The surface this antibody Fv covers on its target, a rhodanese domain-containing protein from Galdieria, centres on a short loop leading into an arginine-bearing helix. Methionine-rich strands lie on one flank and further helices on the other.

Target sequence: MSVEVVPPKEAQKRVQKEGWKFLDVRTTEEYNQGHPSGSRCIPYMIKEGGEMKPNSSFLSEVRKVFQPSDKILISCQSGRRSSMAAKALKEAGYSQVADVDGGFSKWCSEQLDIEK

Starting binder: VH: QVQLVQSGGEVKKPGASVKVSCKASGYILDYDDISWVRQAPGQGLEWMGWIILHYGITNYEQKFQGRVTMTTDTSTGTAYMELRSLTSDDTAVYYCARLPDFDTSISVDDNKDVWGQGTTVTVSS VL: DIQLTQSPDSLAVSLGERATINCKSSQSLYNISYNTNELAWYQQKPGQPPKLLIYWASTRYSGVPDRFSGSGSGTDFTLTISSLQAEDVAVYYCQQHLYRTYTFGGGTKVDIK

Folding the sequences together gives this model.
């Protein structure tokens, strides 16, 4: 199952002009230090005891905020966590999911809009 | 302790394919990835791509796009790398490795840099 | 598509002397969001797989001796071995770990003079 991967500039355009919602799957600590403008945070992985572990509540939290019909951009720091989250959403019935290439790292290097 | 044990060396003719296995022993997590790195005789290291084991999600270096396929068998904890349309330029030692994940700002712990012993693939005419 | 150029290709250094290896990247490896430089250094001894020495340009990996240090930012990076030991004879590679891909430099062979 493949997920579309889009450059950060295209992702920002989709959020601003094409009705896409934006999901940041980094930890809340990472999100609070800075995130793409317009994104919401639902961690795919959480830090426990110095290790990153899967967030067992991820899908249930997504269902509270996002409908299966929503168009959803997913981002993490560099793309690893978001690739896993996007696959999980596709398997859970979210059909319009795209992954942001290079994550927040590339978002910042391209000087796109951020919030804190 | 995590160890990566690779399949034995192979001799291939130009135009053939090779499939190298990499079995993880010890603790390895479903969301960990395995990278493949090759090294031609007397040359440097060349990253080929990675695969997230349980998820089967791949990321290939552009040079190998279309010639390489990475797969997993989650029941045995084994990763595979298949390289097609071999030429003499593909003669190398092929390593599998668990490379550090820099997708977070967390310090890299022990057992986050683990390499297999290498598999020599010789492509001769 | 990040290219890494190491210099020199080889060097010979007397025991106990300083060895300096340079790595230049075709584009900045600075990650603004983490305020980190995404450059690692690996050591490879003959017949062995590589071993990680340094990540984030200057952070020493667990178990690596204090004589190994990394410095630099942006596009220019340096690995320094402050007092070369016999066991440090190896080839050293820089490696970028920006975004989702990795690239290795061409390597620098370090020998004892």
């Amino acid at each position: 199952m493949s997920v579309e991967v889009v450059p950060p500039k295209e992702a920002q355009k989709r959020v601003q002009k094409e009705g896409w919602k934006f999901l940041d799957v980094r930890t809340t600590e990472e999100y609070n230090q800075g995130h793409p403008s317009g994104s919401r945070c639902i961690p795919y992985m959480i830090k426990e005891g110095g290790e990153m572990k899967p967030n067992s509540s991820f899908l249930s939290e997504v269902r509270k905020v996002f409908q299966p019909s929503d168009k959803i951009l997913i981002s993490c720091q560099s793309g690893r966590r978001s690739s896993m989250a996007a696959k999980a959403l596709k398997e859970a019935g979210y059909s319009q999911v795209a992954d942001v290439d290079g994550g927040f790292s590339k978002w910042c290097s391209e000087q796109l809009d951020i919030e804190k | 302790q995590v160890q990566l044990v690779q399949s034995g060396g192979e001799v291939k003719k130009p135009g053939a394919s090779v499939k190298v296995s990499c079995k993880a022993s010890g603790y390895i997590l479903d969301y960990d990835d395995i990278s493949w790195v090759r090294q031609a005789p007397g040359q440097g290291l060349e990253w080929m791509g990675w695969i997230i084991l349980h998820y089967g999600i791949t990321n290939y270096e552009q040079k190998f796009q279309g010639r390489v396929t990475m797969t997993t068998d989650t029941s045995t904890g084994t990763a595979y790398m298949e390289l097609r349309s071999l030429t003499s330029d593909d003669t190398a030692v092929y390593y599998c490795a668990r490379l550090p994940d820099f997708d977070t700002s967390i310090s890299v712990d022990d057992n986050k840099d683990v390499w297999g012993q290498g598999t020599t693939v010789t492509v001769s005419s | 598509d990040i290219q890494l150029t190491q210099s020199p290709d080889s060097l010979a250094v007397s025991l106990g002397e300083r060895a300096t290896i340079n790595c230049k990247s075709s584009q900045s490896l600075y990650n603004i969001s983490y305020n980190t430089n995404e450059l690692a250094w690996y050591q490879q001894k003959p017949g062995q797989p590589p071993k990680l020495l340094i990540y984030w340009a200057s952070t020493r990996y667990s178990g690596v001796p204090d004589r190994f240090s990394g410095s630099g930012s942006g596009t220019d990076f340096t690995l320094t071995i402050s007092s070369l030991q016999a066991e440090d004879v190896a080839v050293y590679y820089c490696q970028q770990h920006l975004y989702r891909t990795y690239t290795f430099g061409g390597g620098t062979k370090v020998d004892i003079k």

Every structure and binding outcome here comes from computation, with nothing measured. Numbering is sequential along each chain rather than following an antibody scheme. Binder residues carry VH or VL, and residues without a prefix belong to the target.

### VL Y99K

A colleague thinks VL Y99K binds more poorly than the starting design, our running best. Do the predictions agree? Yes, they do. The tyrosine in CDR-L3 lies against G102, S105 and K106 and hydrogen bonds to S109, whereas lysine finds no lasting partner. A flexible chain probably cannot replace the ring's flat surface, and its positive charge may be unwelcome beside K106. The tyrosine stays.

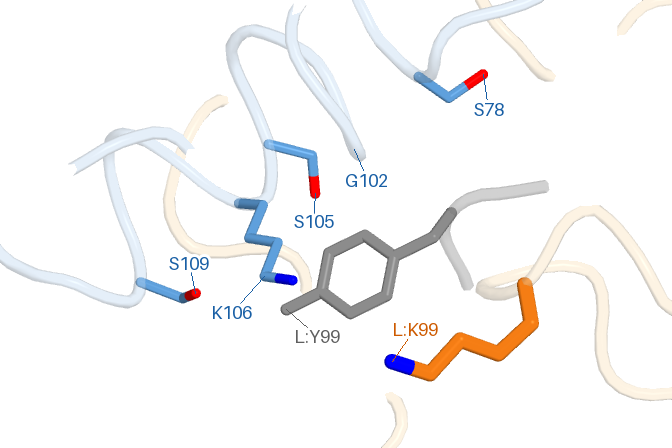
VL Y99K near target G102, S105, K106 and S109, with the old side chain gray, the new one orange and the target's residues blue. These views use one predicted model apiece and draw its polar contacts as dashes; some don't hold up in repeat predictions, and the text doesn't count them.

### VL I32Y + S33T

Does binding get worse or better with VL I32Y + S33T? Better, according to the prediction. In CDR-L1, the isoleucine rests on C108, while the larger tyrosine also covers F104 and hydrogen bonds to K116. Threonine keeps the serine's hydrogen bond to Q77, adds one to R26, and trades contact with F104 for contact with E30 and Q77. Either mutation could supply the gain, and both enter the running best.

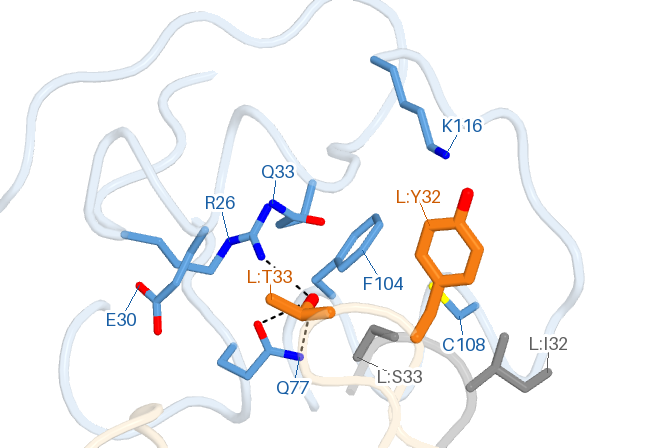
VL I32Y + S33T with target R26, E30, Q77, F104, C108 and K116.

### VH Y55K

Does VH Y55K compromise binding relative to the running best? No, it is predicted to roughly match it. The CDR-H2 tyrosine hydrogen bonds to Y44 and leans on M84. Lysine gives these up, but forms a salt bridge with E91, lies along K87 and hydrogen bonds to it through its own backbone. The exchanges seem to cancel, and the tyrosine is kept.

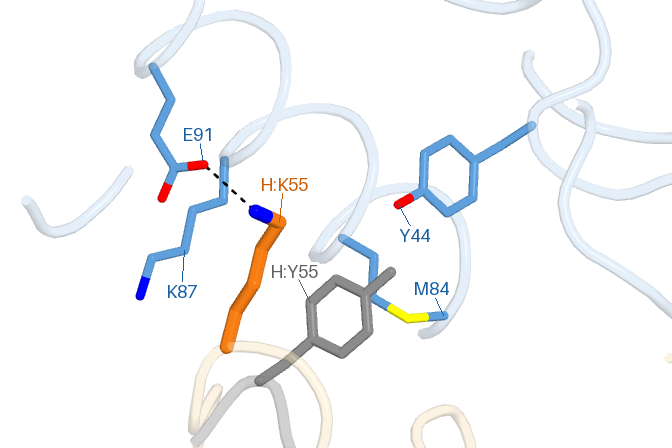
VH Y55K with target Y44, M84, K87 and E91.

### VL T33M

Would VL T33M damage the interface? Yes, predicted binding suffers badly. Threonine fits against E30 and Q77 and hydrogen bonds to R26 and Q77. With methionine, no reliable bound arrangement emerges, so its contacts cannot be described. Serine and threonine both offer a hydroxyl on a short side chain, which suggests a cramped polar site unsuited to a long hydrophobic residue. The threonine stays.

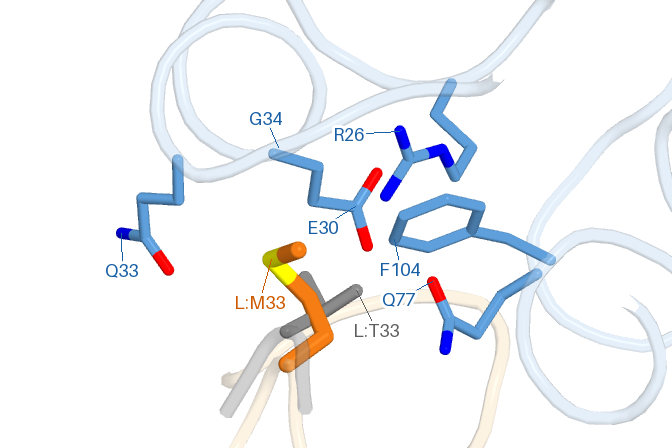
VL T33M with target R26, E30, Q33, Q77 and F104.

### VH D101E

Is it fair to suspect that VH D101E binds more poorly than the running best? No, predicted binding is comparable. The CDR-H3 aspartate forms a salt bridge with R80, and glutamate preserves it while also lying against the arginine. The charge appears to matter more than the exact reach. With no clear gain, the aspartate remains.

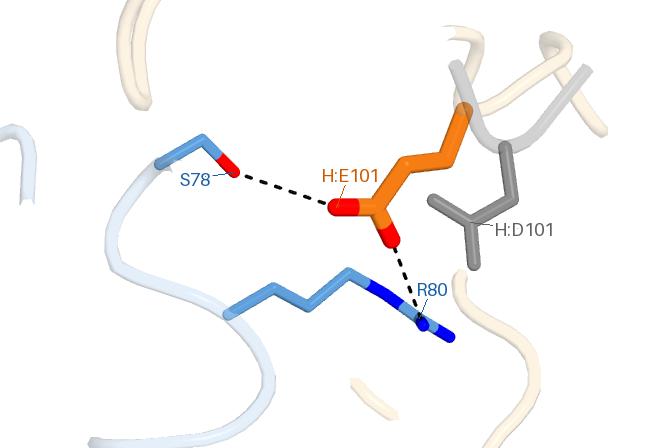
VH D101E with target S78 and R80.

### VL H97Y

Which way does binding move with VL H97Y? It is predicted to improve. Neither residue at this CDR-L3 position keeps contact with the target. Elsewhere, VH D103 gains hydrogen bonds to the backbone of G79 and R80, while VH Y31, VH T104 and VH I106 each give up some contact. The tyrosine may help seat CDR-H3, although the contacts do not establish a cause. It joins the running best.

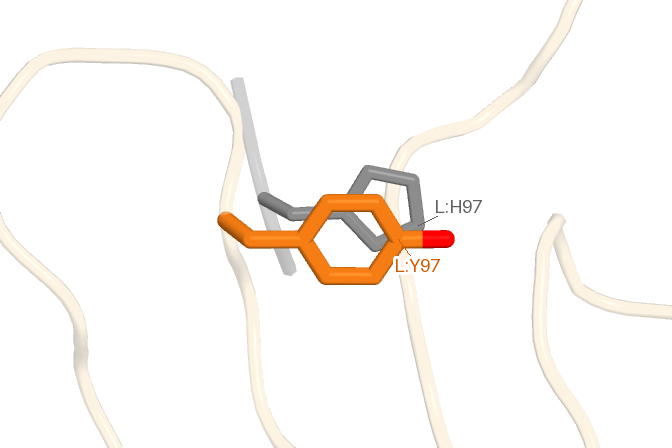
VL H97Y, with no target residue close enough to be drawn.

### VH D33E + VL Y32I

Does VH D33E + VL Y32I weaken binding? Yes, in the prediction it does. The CDR-H1 aspartate forms a salt bridge with R80, which the longer glutamate only grazes. Restoring isoleucine in CDR-L1 leaves just faint contact with F104 and C108, where tyrosine sat against C108. VH D103 also loses the backbone hydrogen bonds it had gained. The blame cannot be divided between the mutations, and neither is kept.

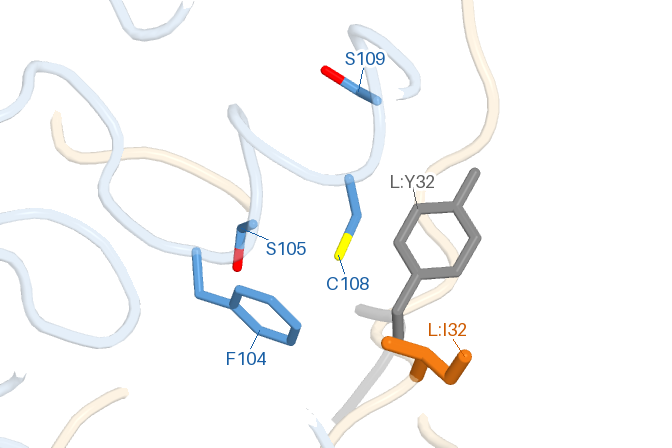
VL Y32I with target F104, S105, C108 and S109.

### VL L98H + Y99E

Is the interface harmed by VL L98H + Y99E? Yes, binding is expected to fall sharply. Histidine settles against S105, which the leucine only brushed. Glutamate keeps contact with K106 but loses the tyrosine's hold on G102, S105 and S109. An acid beside a lysine looks attractive, yet no salt bridge appears. Losing the ring is a plausible cause, though histidine may contribute, and both mutations are dropped.

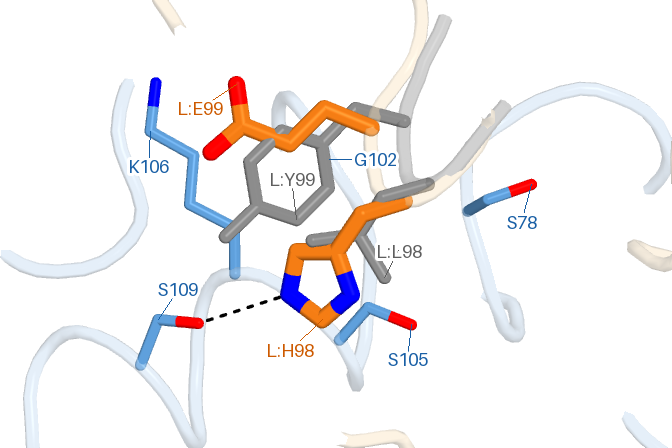
VL L98H + Y99E with target S78, G102, S105, K106 and S109.

### VH I52V

Suppose a colleague expects VH I52V to bind more poorly than the running best. Does that hold? Yes, and the predicted loss is large. The CDR-H2 isoleucine nestles against R80 and M84, while valine, one carbon smaller, scarcely reaches either. Even this conservative change probably leaves a gap in close hydrophobic packing. The isoleucine stays.

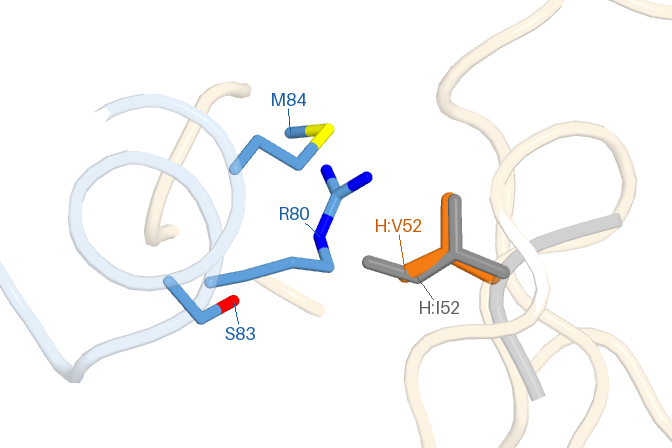
VH I52V with target R80, S83 and M84.

### VH Y27F

Is binding worse or better with VH Y27F? Most likely neither, as the prediction is about level. Neither aromatic residue at this CDR-H1 position holds a contact with the target, so removing the hydroxyl appears to cost the interface nothing. The running best is unchanged.

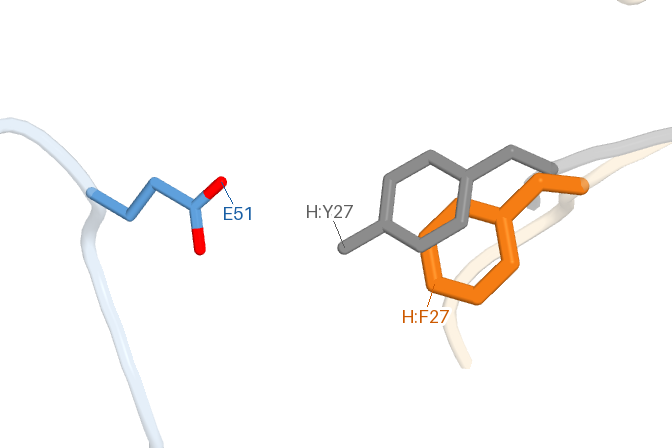
VH Y27F with target E51.

### VH D103P

Does VH D103P compromise binding? Yes, the prediction is far worse. This CDR-H3 aspartate hydrogen bonds to the target backbone from Q77 through R81 and to the S78 side chain, and it forms a salt bridge with R81. Backbone amides at the start of a helix make a natural nest for a negative charge. Proline has neither a carboxylate nor a backbone amide hydrogen, and merely rests against Q77. The aspartate stays.

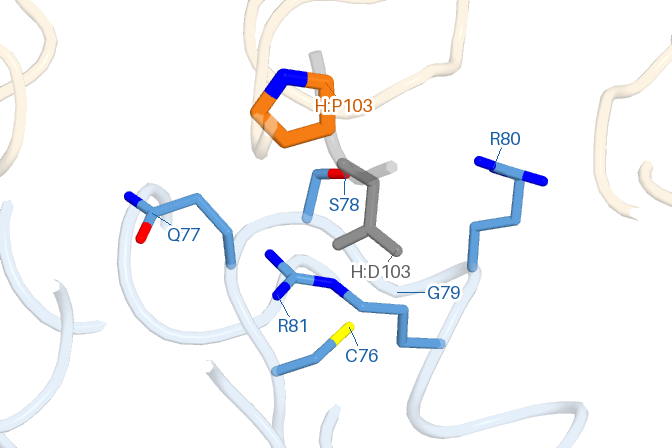
VH D103P with target C76, Q77, S78, G79, R80 and R81.

### VH D103E

Would VH D103E damage the interface? No, binding is predicted to hold. Glutamate reproduces the aspartate's hydrogen bonds to the loop backbone and S78, along with the R81 salt bridge, although its own backbone no longer bonds to R81. The nest seems to accept a carboxylate on either length of side chain. The running best keeps its aspartate.

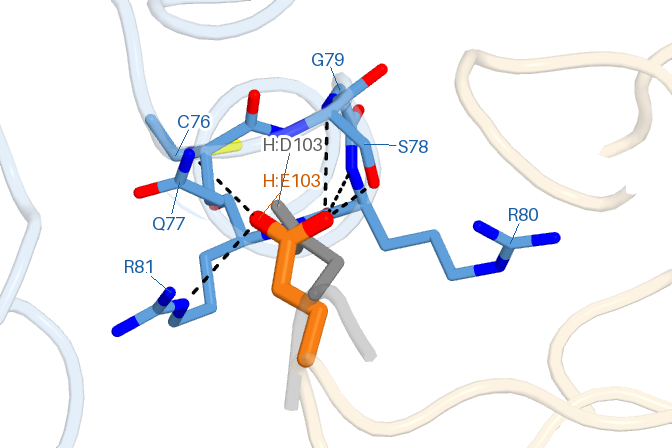
VH D103E with target C76, Q77, S78, G79, R80 and R81.

### VH I52L

Might VH I52L bind more poorly than the running best? Yes, it is predicted to. Leucine retains the isoleucine's contact with M84 but loses R80. It has the same volume and branches farther from the backbone. Since the smaller valine also falls short, both size and shape seem to count, and isoleucine is retained.

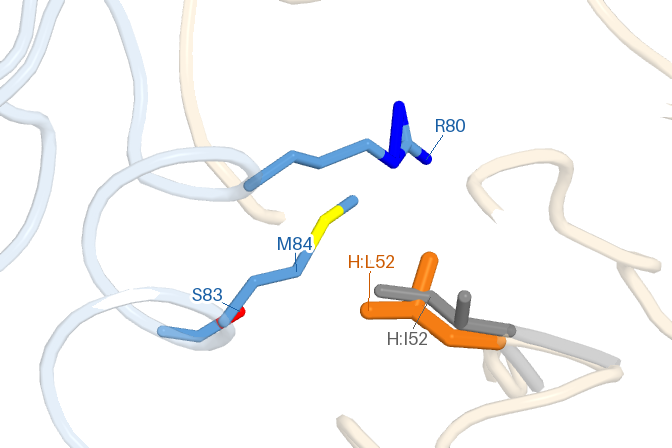
VH I52L with target R80, S83 and M84.

### VL Y99G + R100T

Does VL Y99G + R100T make binding worse or better? Much worse, by prediction. Glycine gives up all the tyrosine's contacts along the helix and only skims S78. Threonine exchanges the arginine's salt bridge with target D99 for a hydrogen bond to target D101. CDR-L3 thus loses a broad surface and a charge pair together, so their separate costs are unknown. Neither mutation is kept.

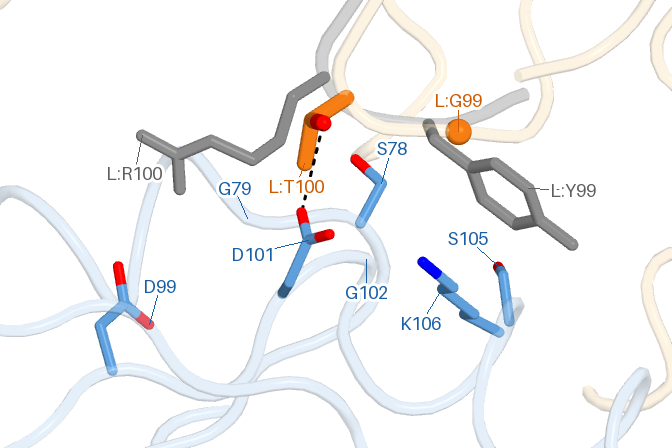
VL Y99G + R100T with target S78, D99, D101, G102, S105 and K106.

### VH L29K

Does VH L29K cost any binding relative to the running best? No, it is a predicted improvement. The CDR-H1 leucine has no stable contact with the target, whereas lysine reaches E51 and forms a salt bridge. This probably extends the interface at its rim while leaving the centre largely intact. The lysine enters the running best.

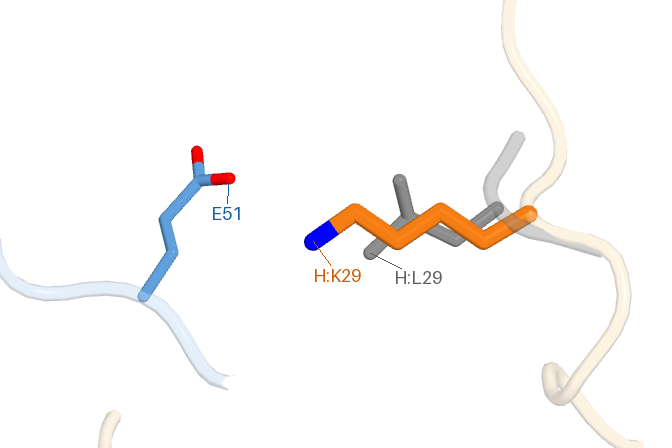
VH L29K with target E51.

### VH I57S + VL Y99E

Does the interface suffer with VH I57S + VL Y99E? Yes, heavily, in the prediction. The CDR-H2 isoleucine spans S83, M84 and K87, all of which the small, polar serine hardly meets. Glutamate keeps contact with K106 and a hydrogen bond to S109, but leaves G102 and S105. Lost packing on either side could explain the result, and both mutations are discarded.

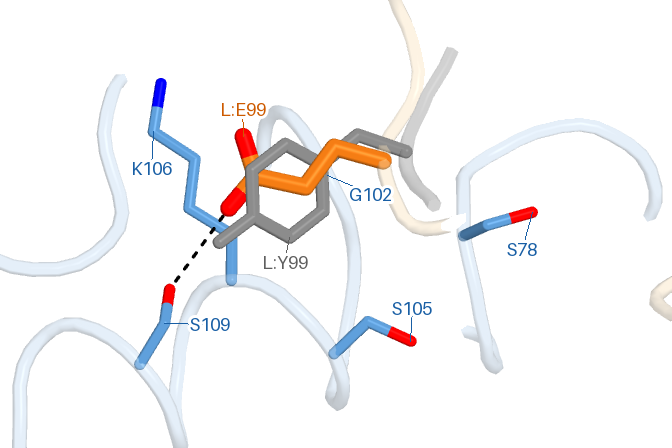
VL Y99E with target S78, G102, S105, K106 and S109.

### VH D103T

Would a colleague be justified in thinking VH D103T binds more poorly than the running best? Yes, predicted binding is weaker. Threonine makes only glancing contact with Q77 and S78, losing the aspartate's backbone hydrogen bonds and its salt bridge with R81. With glutamate tolerated and proline not, this suggests that the site needs a carboxylate and that a neutral hydroxyl is too little. The aspartate stays.

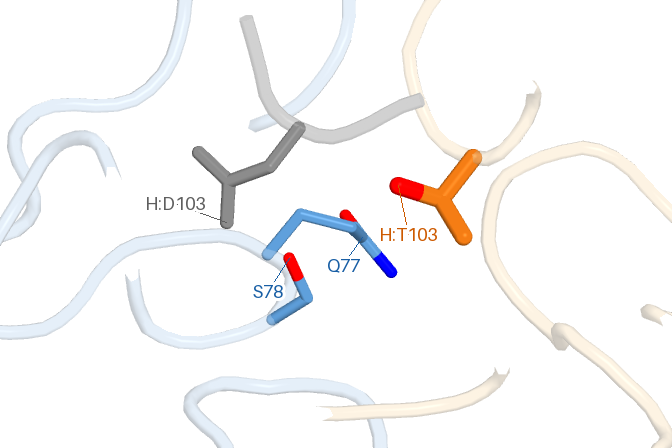
VH D103T with target Q77 and S78, showing the old binder laid onto the new pose.

### What this target wants

The best design overall carries VH L29K and VL I32Y + S33T + H97Y. It is predicted to bind far better than the starting design, with a confidently modelled interface.

Final binder: VH: QVQLVQSGGEVKKPGASVKVSCKASGYIKDYDDISWVRQAPGQGLEWMGWIILHYGITNYEQKFQGRVTMTTDTSTGTAYMELRSLTSDDTAVYYCARLPDFDTSISVDDNKDVWGQGTTVTVSS VL: DIQLTQSPDSLAVSLGERATINCKSSQSLYNYTYNTNELAWYQQKPGQPPKLLIYWASTRYSGVPDRFSGSGSGTDFTLTISSLQAEDVAVYYCQQYLYRTYTFGGGTKVDIK

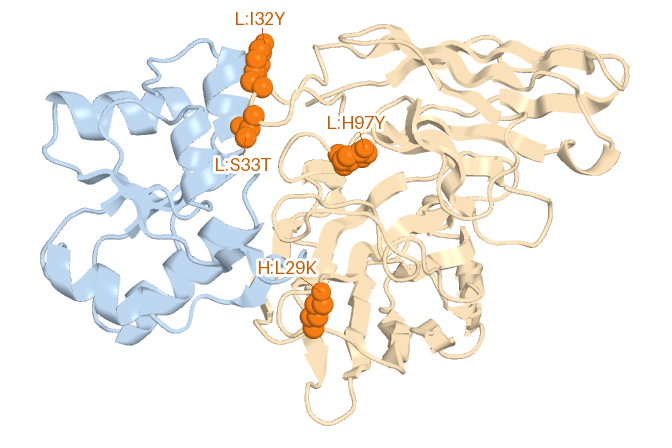
The whole final complex, with the target pale blue, the binder pale orange and the side chains that differ from the start as orange spheres.

At the centre, the predictions favor acids. VH position 103 needs aspartate or glutamate for the backbone nest from S78 to R81. R80 pairs with either acid at VH position 101 and with VH D33, whose lengthening was tried only alongside another mutation.

Around this centre, they favor well-fitted hydrophobic side chains. Isoleucine at VH position 52 suits M84 better than valine or leucine. VH I57 covers the same helix, though its contribution was never isolated, and VH Y31 rests on M45, P54 and M84. On the other flank, VL Y99 lies along G102, S105 and K106, and every candidate replacing it is predicted to bind worse.

Toward the edges, they favor VL Y32 beside C108 together with a short hydroxyl-bearing residue at VL position 33 for R26 and Q77, and a lysine at VH position 29 for E51. VL Y97 appears to help indirectly, while VH positions 27 and 55 tolerate the substitutions tried.

The predictions argue against neutralizing the acid in the nest, reshaping VH I52, removing the ring of VL Y99, or putting a long hydrophobic side chain at VL position 33.